# Side-chain replacements in a minibinder for an ImmA/IrrE family metallo-endopeptidase

The target, an ImmA/IrrE family metallo-endopeptidase from Microbacteriaceae: MWLPDHNLIVIRSGMRAIHDRSTLAHELAHAHLGHRDDRPKHEVMADRTAAEWMIDYDECIHVMRWCPDAHRLATELGVSTRLLRTFLNVHRLAS

The starting minibinder, 65 residues long: MLIPLILIPEDPKEPPIVLNLPLGNATDEKVQKMKEEVRKIGTPAAKIAVSLIDVYGKVMKKLNQ

This is the structural model for those sequences.
């Protein structure tokens, strides 16, 4: 959760580092983009920004050669499935 | 400028972990020093916090390119 009035990020951990890593990237994206209110377009932009920070294109292509399952691919890349889907859509890699 | 991060552990008996994330020059040395200090906490949440410091380092490298 990004709190712009306090320049603060709050994360409630669920014991899954992959999820918490992706959450932090998303909240840092809100901070980087200067988002101060809750709008759907801000969430889309934060997801796109976080996905580009967290996923290397060449590594994604390399892992896809042997790991076609999206859920497993997200685990191998160390990101949430939401960030992976965002990345694949932006780069036209989604089937 | 610093962005404080509060990590609230799943186990309510663990204290929250506070990280102060500088927006700016985040060298690999500073990132490793932050990770080492957090590892000393020794809790399951501290392991997650170390992983979060890696994310911070990665993001800062992208922003400095």
């Amino acid at each position: 959760m990004w709190l712009p009035d306090h320049n603060l990020i709050v994360i409630r951990s669920g014991m899954r580092a992959i999820h918490d890593r992706s959450t932090l990237a998303h909240e840092l994206a809100h901070a980087h983009l200067g988002h101060r209110d809750d709008r759907p377009k801000h969430e889309v932009m934060a997801d796109r920004t976080a996905a580009e920070w967290m996923i290397d294109y060449d590594e994604c292509i390399h892992v896809m050669r042997w790991c076609p399952d999206a859920h497993r691919l997200a685990t191998e890349l160390g990101v949430s499935t939401r960030l992976l889907r965002t990345f694949l859509n932006v780069h036209r890699l989604a089937s | 400028m610093l962005i404080p991060l509060i990590l609230i552990p799943e186990d309510p008996k663990e204290p929250p972990i506070v990280l102060n994330l500088p927006l700016g020059n985040a060298t690999d040395e500073k990132v490793q020093k932050m990770k080492e200090e957090v590892r000393k906490i020794g809790t399951p949440a501290a392991k997650i916090a170390v992983s979060l410091i890696d994310v911070y380092g990665k993001v800062m490298k992208k922003l400095n390119q």

The site combines a strand edge with a helical surface. In the starting complex, the binder's first strand runs alongside target I9 to S13, joined to it by backbone hydrogen bonds. The binder's second helix lies across the charged target residues D20 and R21 and continues over a largely nonpolar patch formed by target L24, A25, L28, W53 and M54.

All structures and binding effects described here are computed by a structure prediction model, not measured in a laboratory. Each mutant is compared with the parent sequence, meaning the best design up to that point.

## 1. What does D54N do in the binder's second helix?

Result: The predicted effect is neutral, and the parent sequence stays. Aspartate and its uncharged counterpart, asparagine, both only graze target R21, so the negative charge probably contributes little at this reach. Binder S51 also loses its hydrogen bonds to that arginine, at no evident cost.

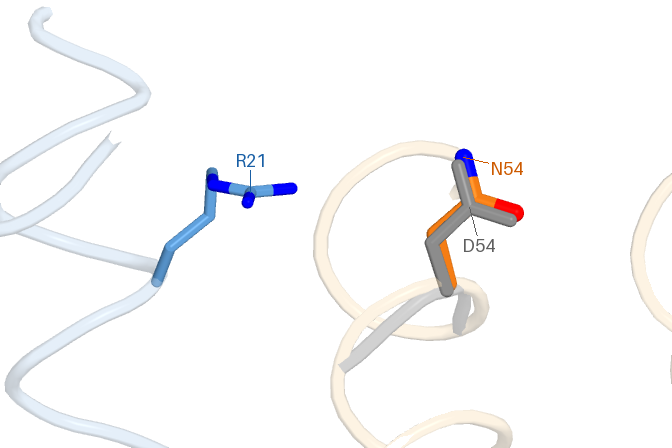
D54N is shown near target R21, with the old side chain in gray, the new one in orange and the target in blue. Dashes in these pictures mark polar contacts in a single prediction; the text follows the consensus of the predictions, so the two can differ.

## 2. How do S51R and K58L fare together?

Result: These second-helix replacements are computed to make little difference, and neither is kept. Binder S51 hydrogen-bonds to target R21, whereas the new arginine meets target A17 and forms a salt bridge with target D20. Leucine at 58 still touches target M54 and removes a positive charge near target R21. Gains and losses may cancel, but the pair does not separate them.

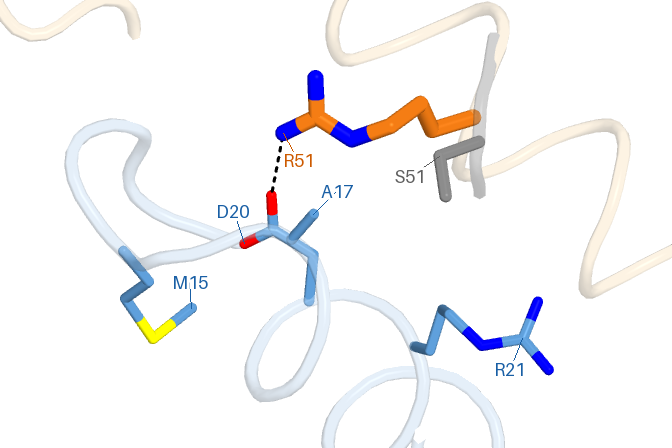
S51R is shown with target M15, A17, D20 and R21.

## 3. What follows from V59F in the second helix?

Result: V59F is computed to be unfavorable and is dropped. Valine rests against target L28 and W53, and phenylalanine keeps both while reaching target H32. The added contact does not explain the setback, though the ring may be too bulky to sit comfortably here.

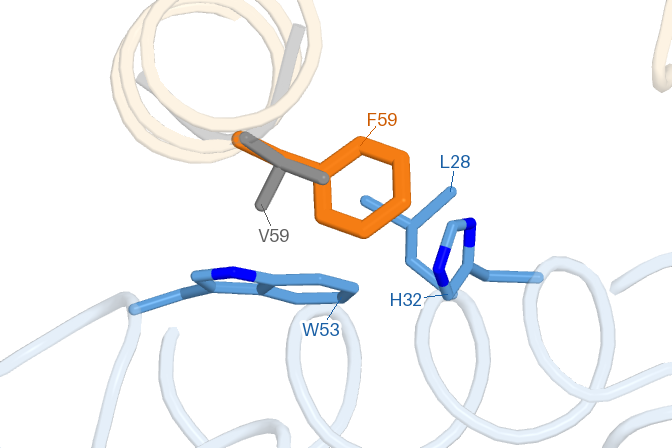
V59F appears beside target L28, H32 and W53.

## 4. What happens when L23F is combined with D54E?

Result: The predicted effect is positive, and both replacements enter the parent sequence. In the binder's second strand, L23 has no lasting target contact, while phenylalanine reaches target L28 and H32. In the second helix, glutamate, one carbon longer than aspartate, turns a marginal contact with target R21 into a salt bridge. Either change, or both, could be responsible.

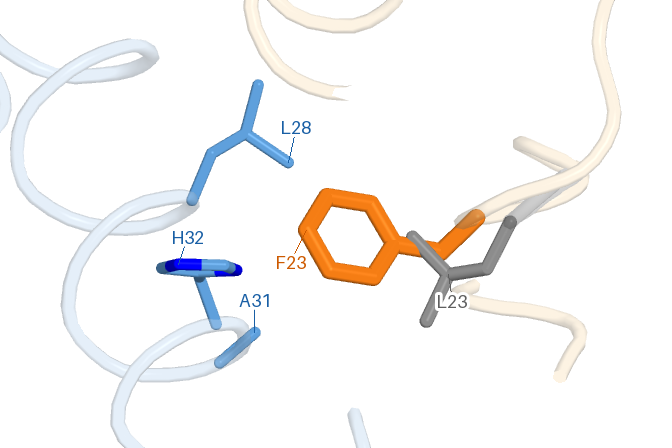
L23F is drawn with target L28, A31 and H32.

## 5. How does the second helix respond to A49G?

Result: The prediction is essentially unchanged, so alanine remains. Neither residue has a steady contact with the target, which probably explains why losing the methyl group matters so little.

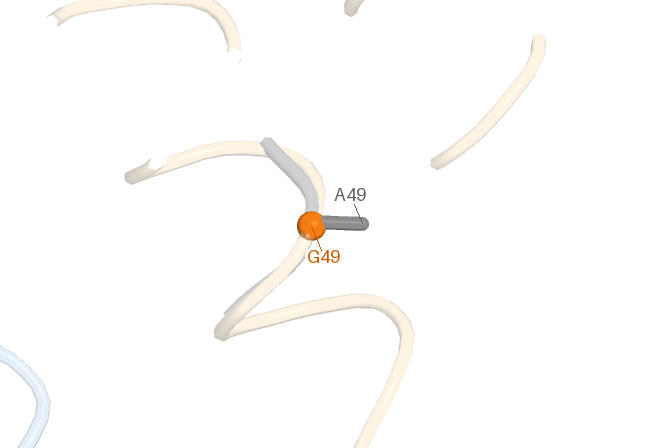
A49G is shown with no target residue close enough to draw.

## 6. What is the effect of Y56F in the second helix?

Result: This replacement is computed to be favorable and is carried forward. With or without its hydroxyl, the ring only brushes target L24 and L28, so its own contacts do not explain the gain. Elsewhere, binder E10 now meets target G14, and binder L52 meets target I11. A less polar ring may let the helix settle better beside the target's leucines.

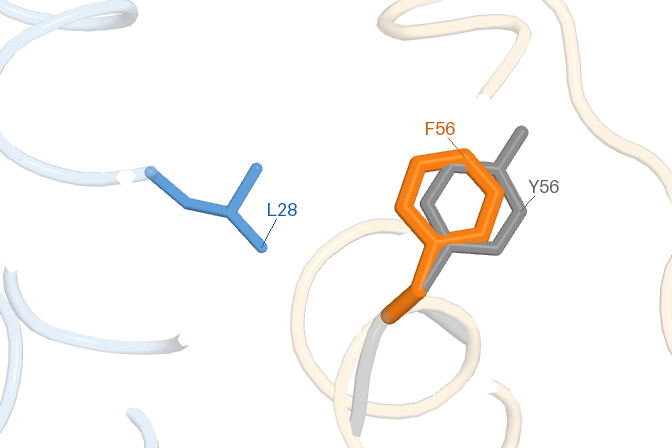
Y56F appears next to target L28.

## 7. What does L5A do in the first strand?

Result: Its predicted effect is negligible, and leucine is retained. Leucine touches target I9 and L24, while the short alanine reaches only the former. Neighboring contacts shift in both directions. The backbone pairing along this strand may be enough to tolerate a smaller side chain.

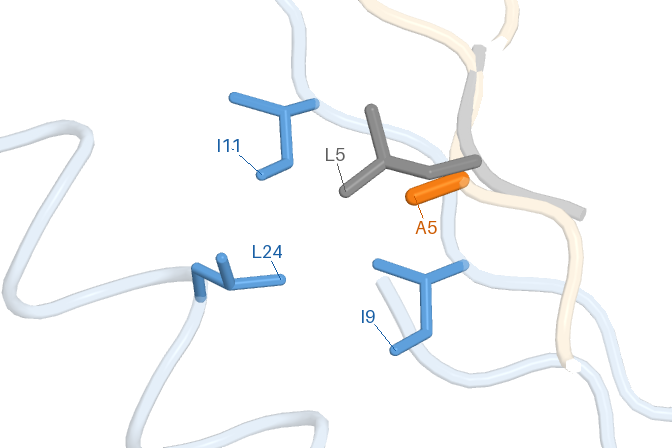
L5A is shown among target I9, I11 and L24.

## 8. How does E10K, a charge reversal in a binder loop, fare?

Result: The predicted effect is positive, making this mutant the parent sequence. Glutamate has a backbone hydrogen bond to target S13 and lies against target G14 and M15. Lysine only skims target S13 and M15, and binder L52 loses its contact with target I11. These thinner contacts do not account for the improvement; a longer-range effect of charge is one possibility.

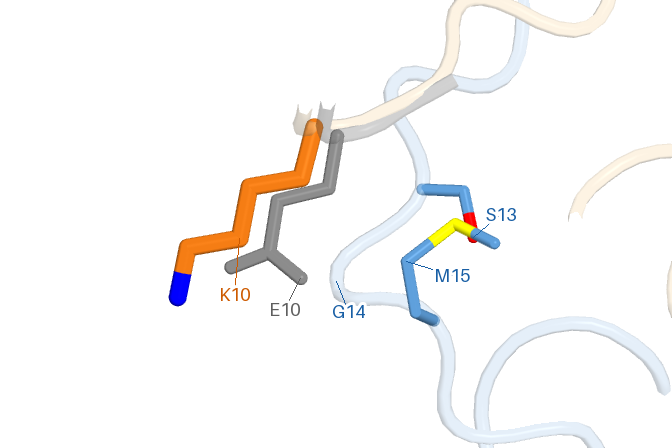
E10K is drawn beside target S13, G14 and M15.

## 9. What comes of L63K near the binder's C-terminus?

Result: L63K has a negative predicted effect and is set aside. Leucine lies against both target H32 and W53, but lysine keeps only the histidine. A branched, nonpolar side chain probably covers the tryptophan better than a flexible, charged one.

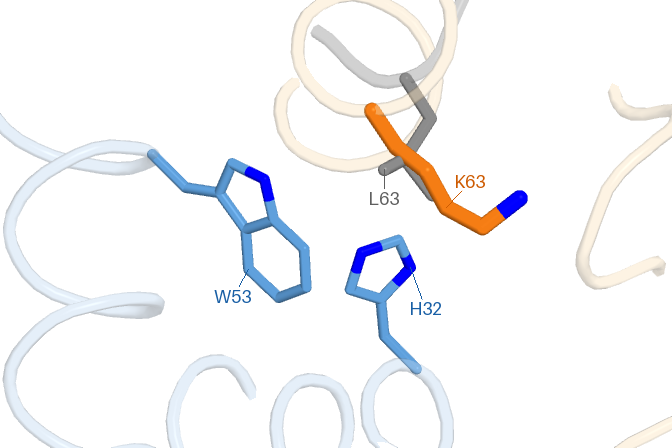
L63K appears with target H32 and W53.

## 10. How does the first strand respond to I6E?

Result: The mutant is computed to be on a par with the parent sequence, which stands. Glutamate gives up isoleucine's contact with target L8 but preserves the backbone hydrogen bonds to target I9 and I11. This suggests that the main chain does most of the work at this position.

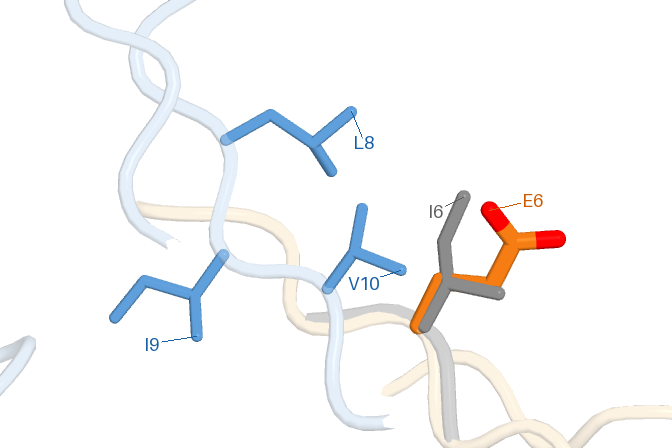
I6E is shown alongside target L8, I9 and V10.

## 11. What happens with L52F in the second helix?

Result: The replacement is computed to be unfavorable, so leucine stays. Phenylalanine keeps leucine's contacts with target D20 and L24 and adds target I11. Meanwhile, binder L7 loses target I11 and binder I48 loses target D20. The ring appears to displace its neighbors from surface they already cover.

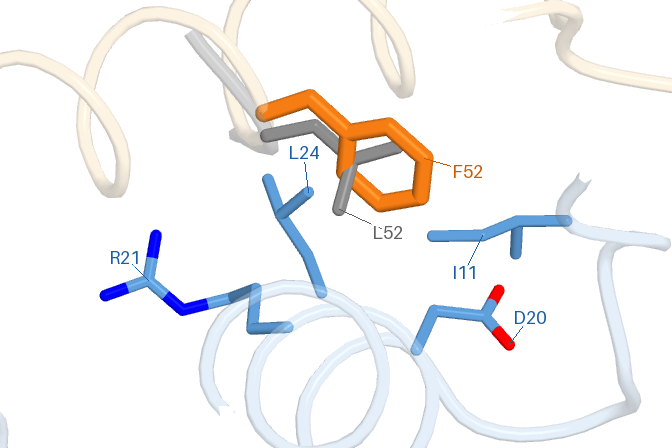
L52F is drawn among target I11, D20, R21 and L24.

## 12. What is the effect of F23M in the second strand?

Result: The predicted effect is neutral, and phenylalanine remains. Its ring rests on target L28 and H32, whereas methionine makes only slight contact with target L28. The aromatic contacts therefore seem dispensable. That hints at D54E as the useful half of mutant 4, although D54E is not tested alone.

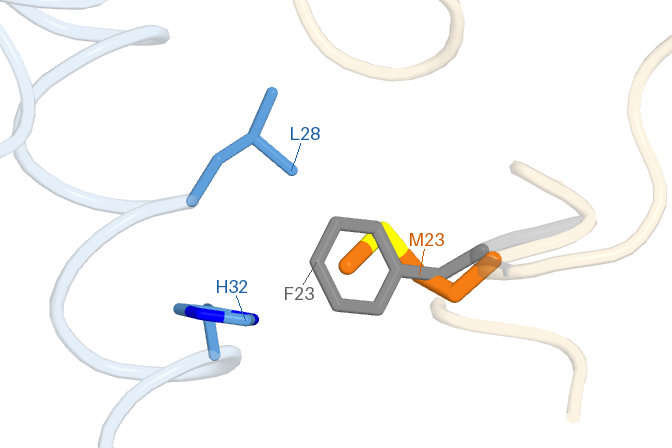
F23M appears near target L28 and H32.

## 13. What does L5F do in the first strand?

Result: The predicted effect is negative, and the replacement is discarded. Phenylalanine adds target I11 to leucine's contacts with target I9 and L24, but binder I48 and S51 lose packing against target D20 and R21, respectively. Since alanine is tolerated here, the likely problem is excess bulk that disturbs the seating of the binder's helix.

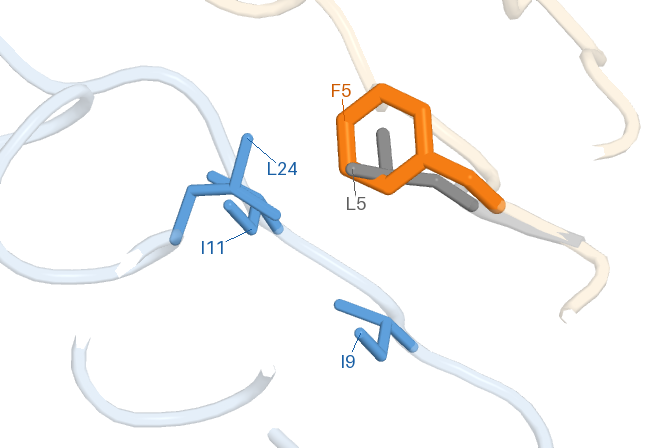
L5F is shown with target I9, I11 and L24.

## 14. How does V59K fare in the second helix?

Result: V59K is computed to be strongly unfavorable, and valine is kept. Lysine still touches target W53 but loses target L28. Binder L5 also parts from target L24, and binder K58 from target M54. Placing a charge in this nonpolar patch is probably costly. Together with V59F, this points to a position that needs a compact hydrophobic residue.

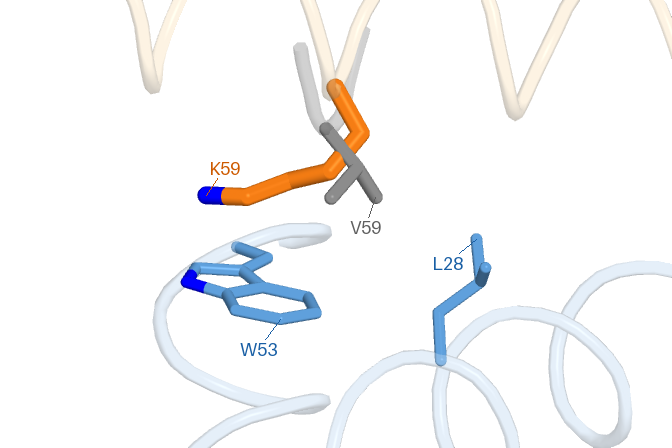
V59K is drawn beside target L28 and W53.

## 15. What comes of K62V late in the second helix?

Result: The computed outcome hardly moves, and lysine stays. Both side chains lean on target W53. Lysine presumably does so through its hydrocarbon stem, a role that valine can also fill.

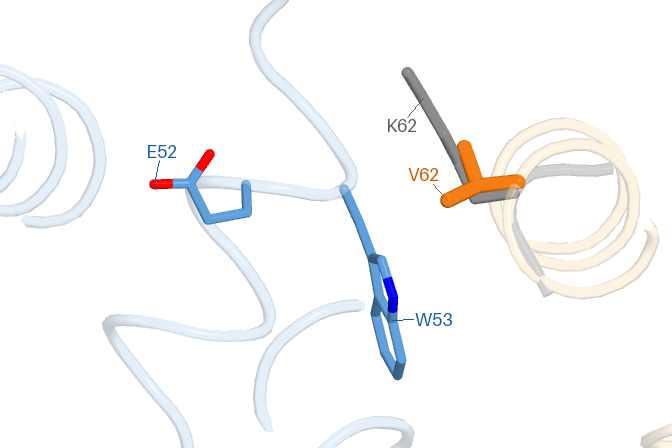
K62V appears with target E52 and W53.

## 16. What follows from P4R in the first strand?

Result: The predicted effect is positive, and P4R joins the parent sequence. Arginine retains proline's contact with target L8 and its backbone hydrogen bond to target I9, and adds a backbone bond to target N7. Proline has no amide hydrogen to donate, so the gain plausibly comes from extended strand pairing and may not be specific to arginine. Binder L5 also picks up target I11, and binder L52 picks up target R21.

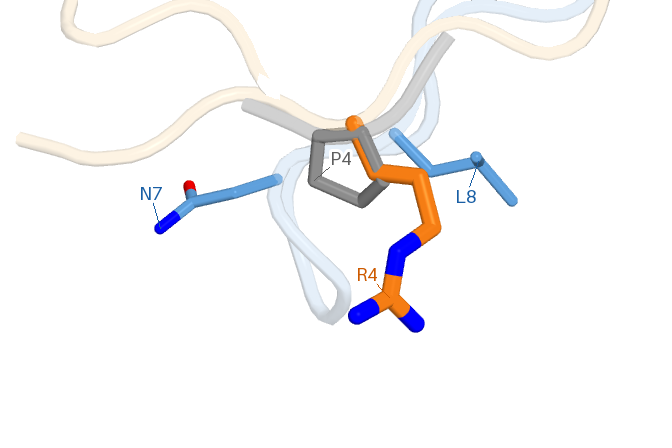
P4R is shown next to target N7 and L8.

## 17. What happens when F23V is combined with A45F?

Result: The pair is computed to be about neutral and is not adopted. Valine in the second strand loses the ring's contacts with target L28 and H32. In the second helix, phenylalanine at 45 settles against target M15, which alanine scarcely reaches. One change may offset the other, or, as F23M suggests for position 23, each may matter little.

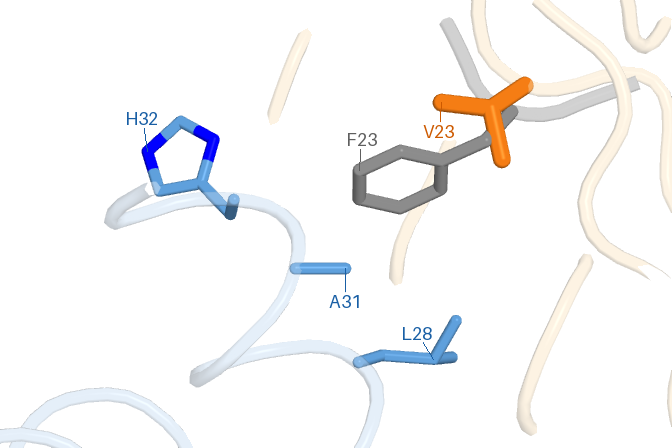
F23V is drawn with target L28, A31 and H32.

## Which design comes out best?

Mutant 16 does, carrying P4R, E10K, L23F, D54E and Y56F. It is computed to be far more favorable than the starting design, and its interface is predicted with confidence.

Its sequence: MLIRLILIPKDPKEPPIVLNLPFGNATDEKVQKMKEEVRKIGTPAAKIAVSLIEVFGKVMKKLNQ

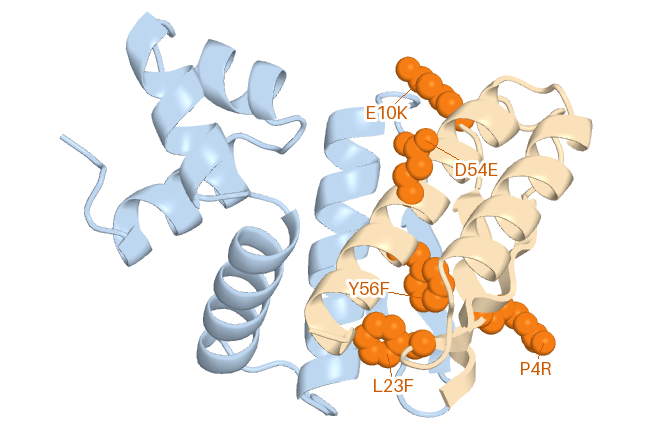
The whole final complex shows the target in pale blue and the binder in pale orange, with side chains that differ from the start as orange spheres.

## What does this target want from a binder?

The predictions favor a strand whose backbone pairs with target N7 to S13 through binder positions 4, 6 and 8. Position 4 appears to benefit from a residue that can donate a backbone hydrogen bond, while the side chain at 6 seems less important.

Along the helix, they favor aliphatic residues of modest size: leucine at 52 against target L24, valine at 59 against target L28 and W53, and leucine at 63 against target H32 and W53. Binder I48 and V55 also line this surface but are not varied. Phenylalanine is preferred to tyrosine at 56, and lysine to glutamate at loop position 10, for reasons the contacts leave unclear. Glutamate at 54 and phenylalanine at 23 are favored as a pair, though the ring seems replaceable and the salt bridge to target R21 is not among the final design's steady contacts.

The predictions argue against phenylalanine at binder positions 5, 52 and 59, even though it reaches more of the target, and against lysine at 63 and especially at 59.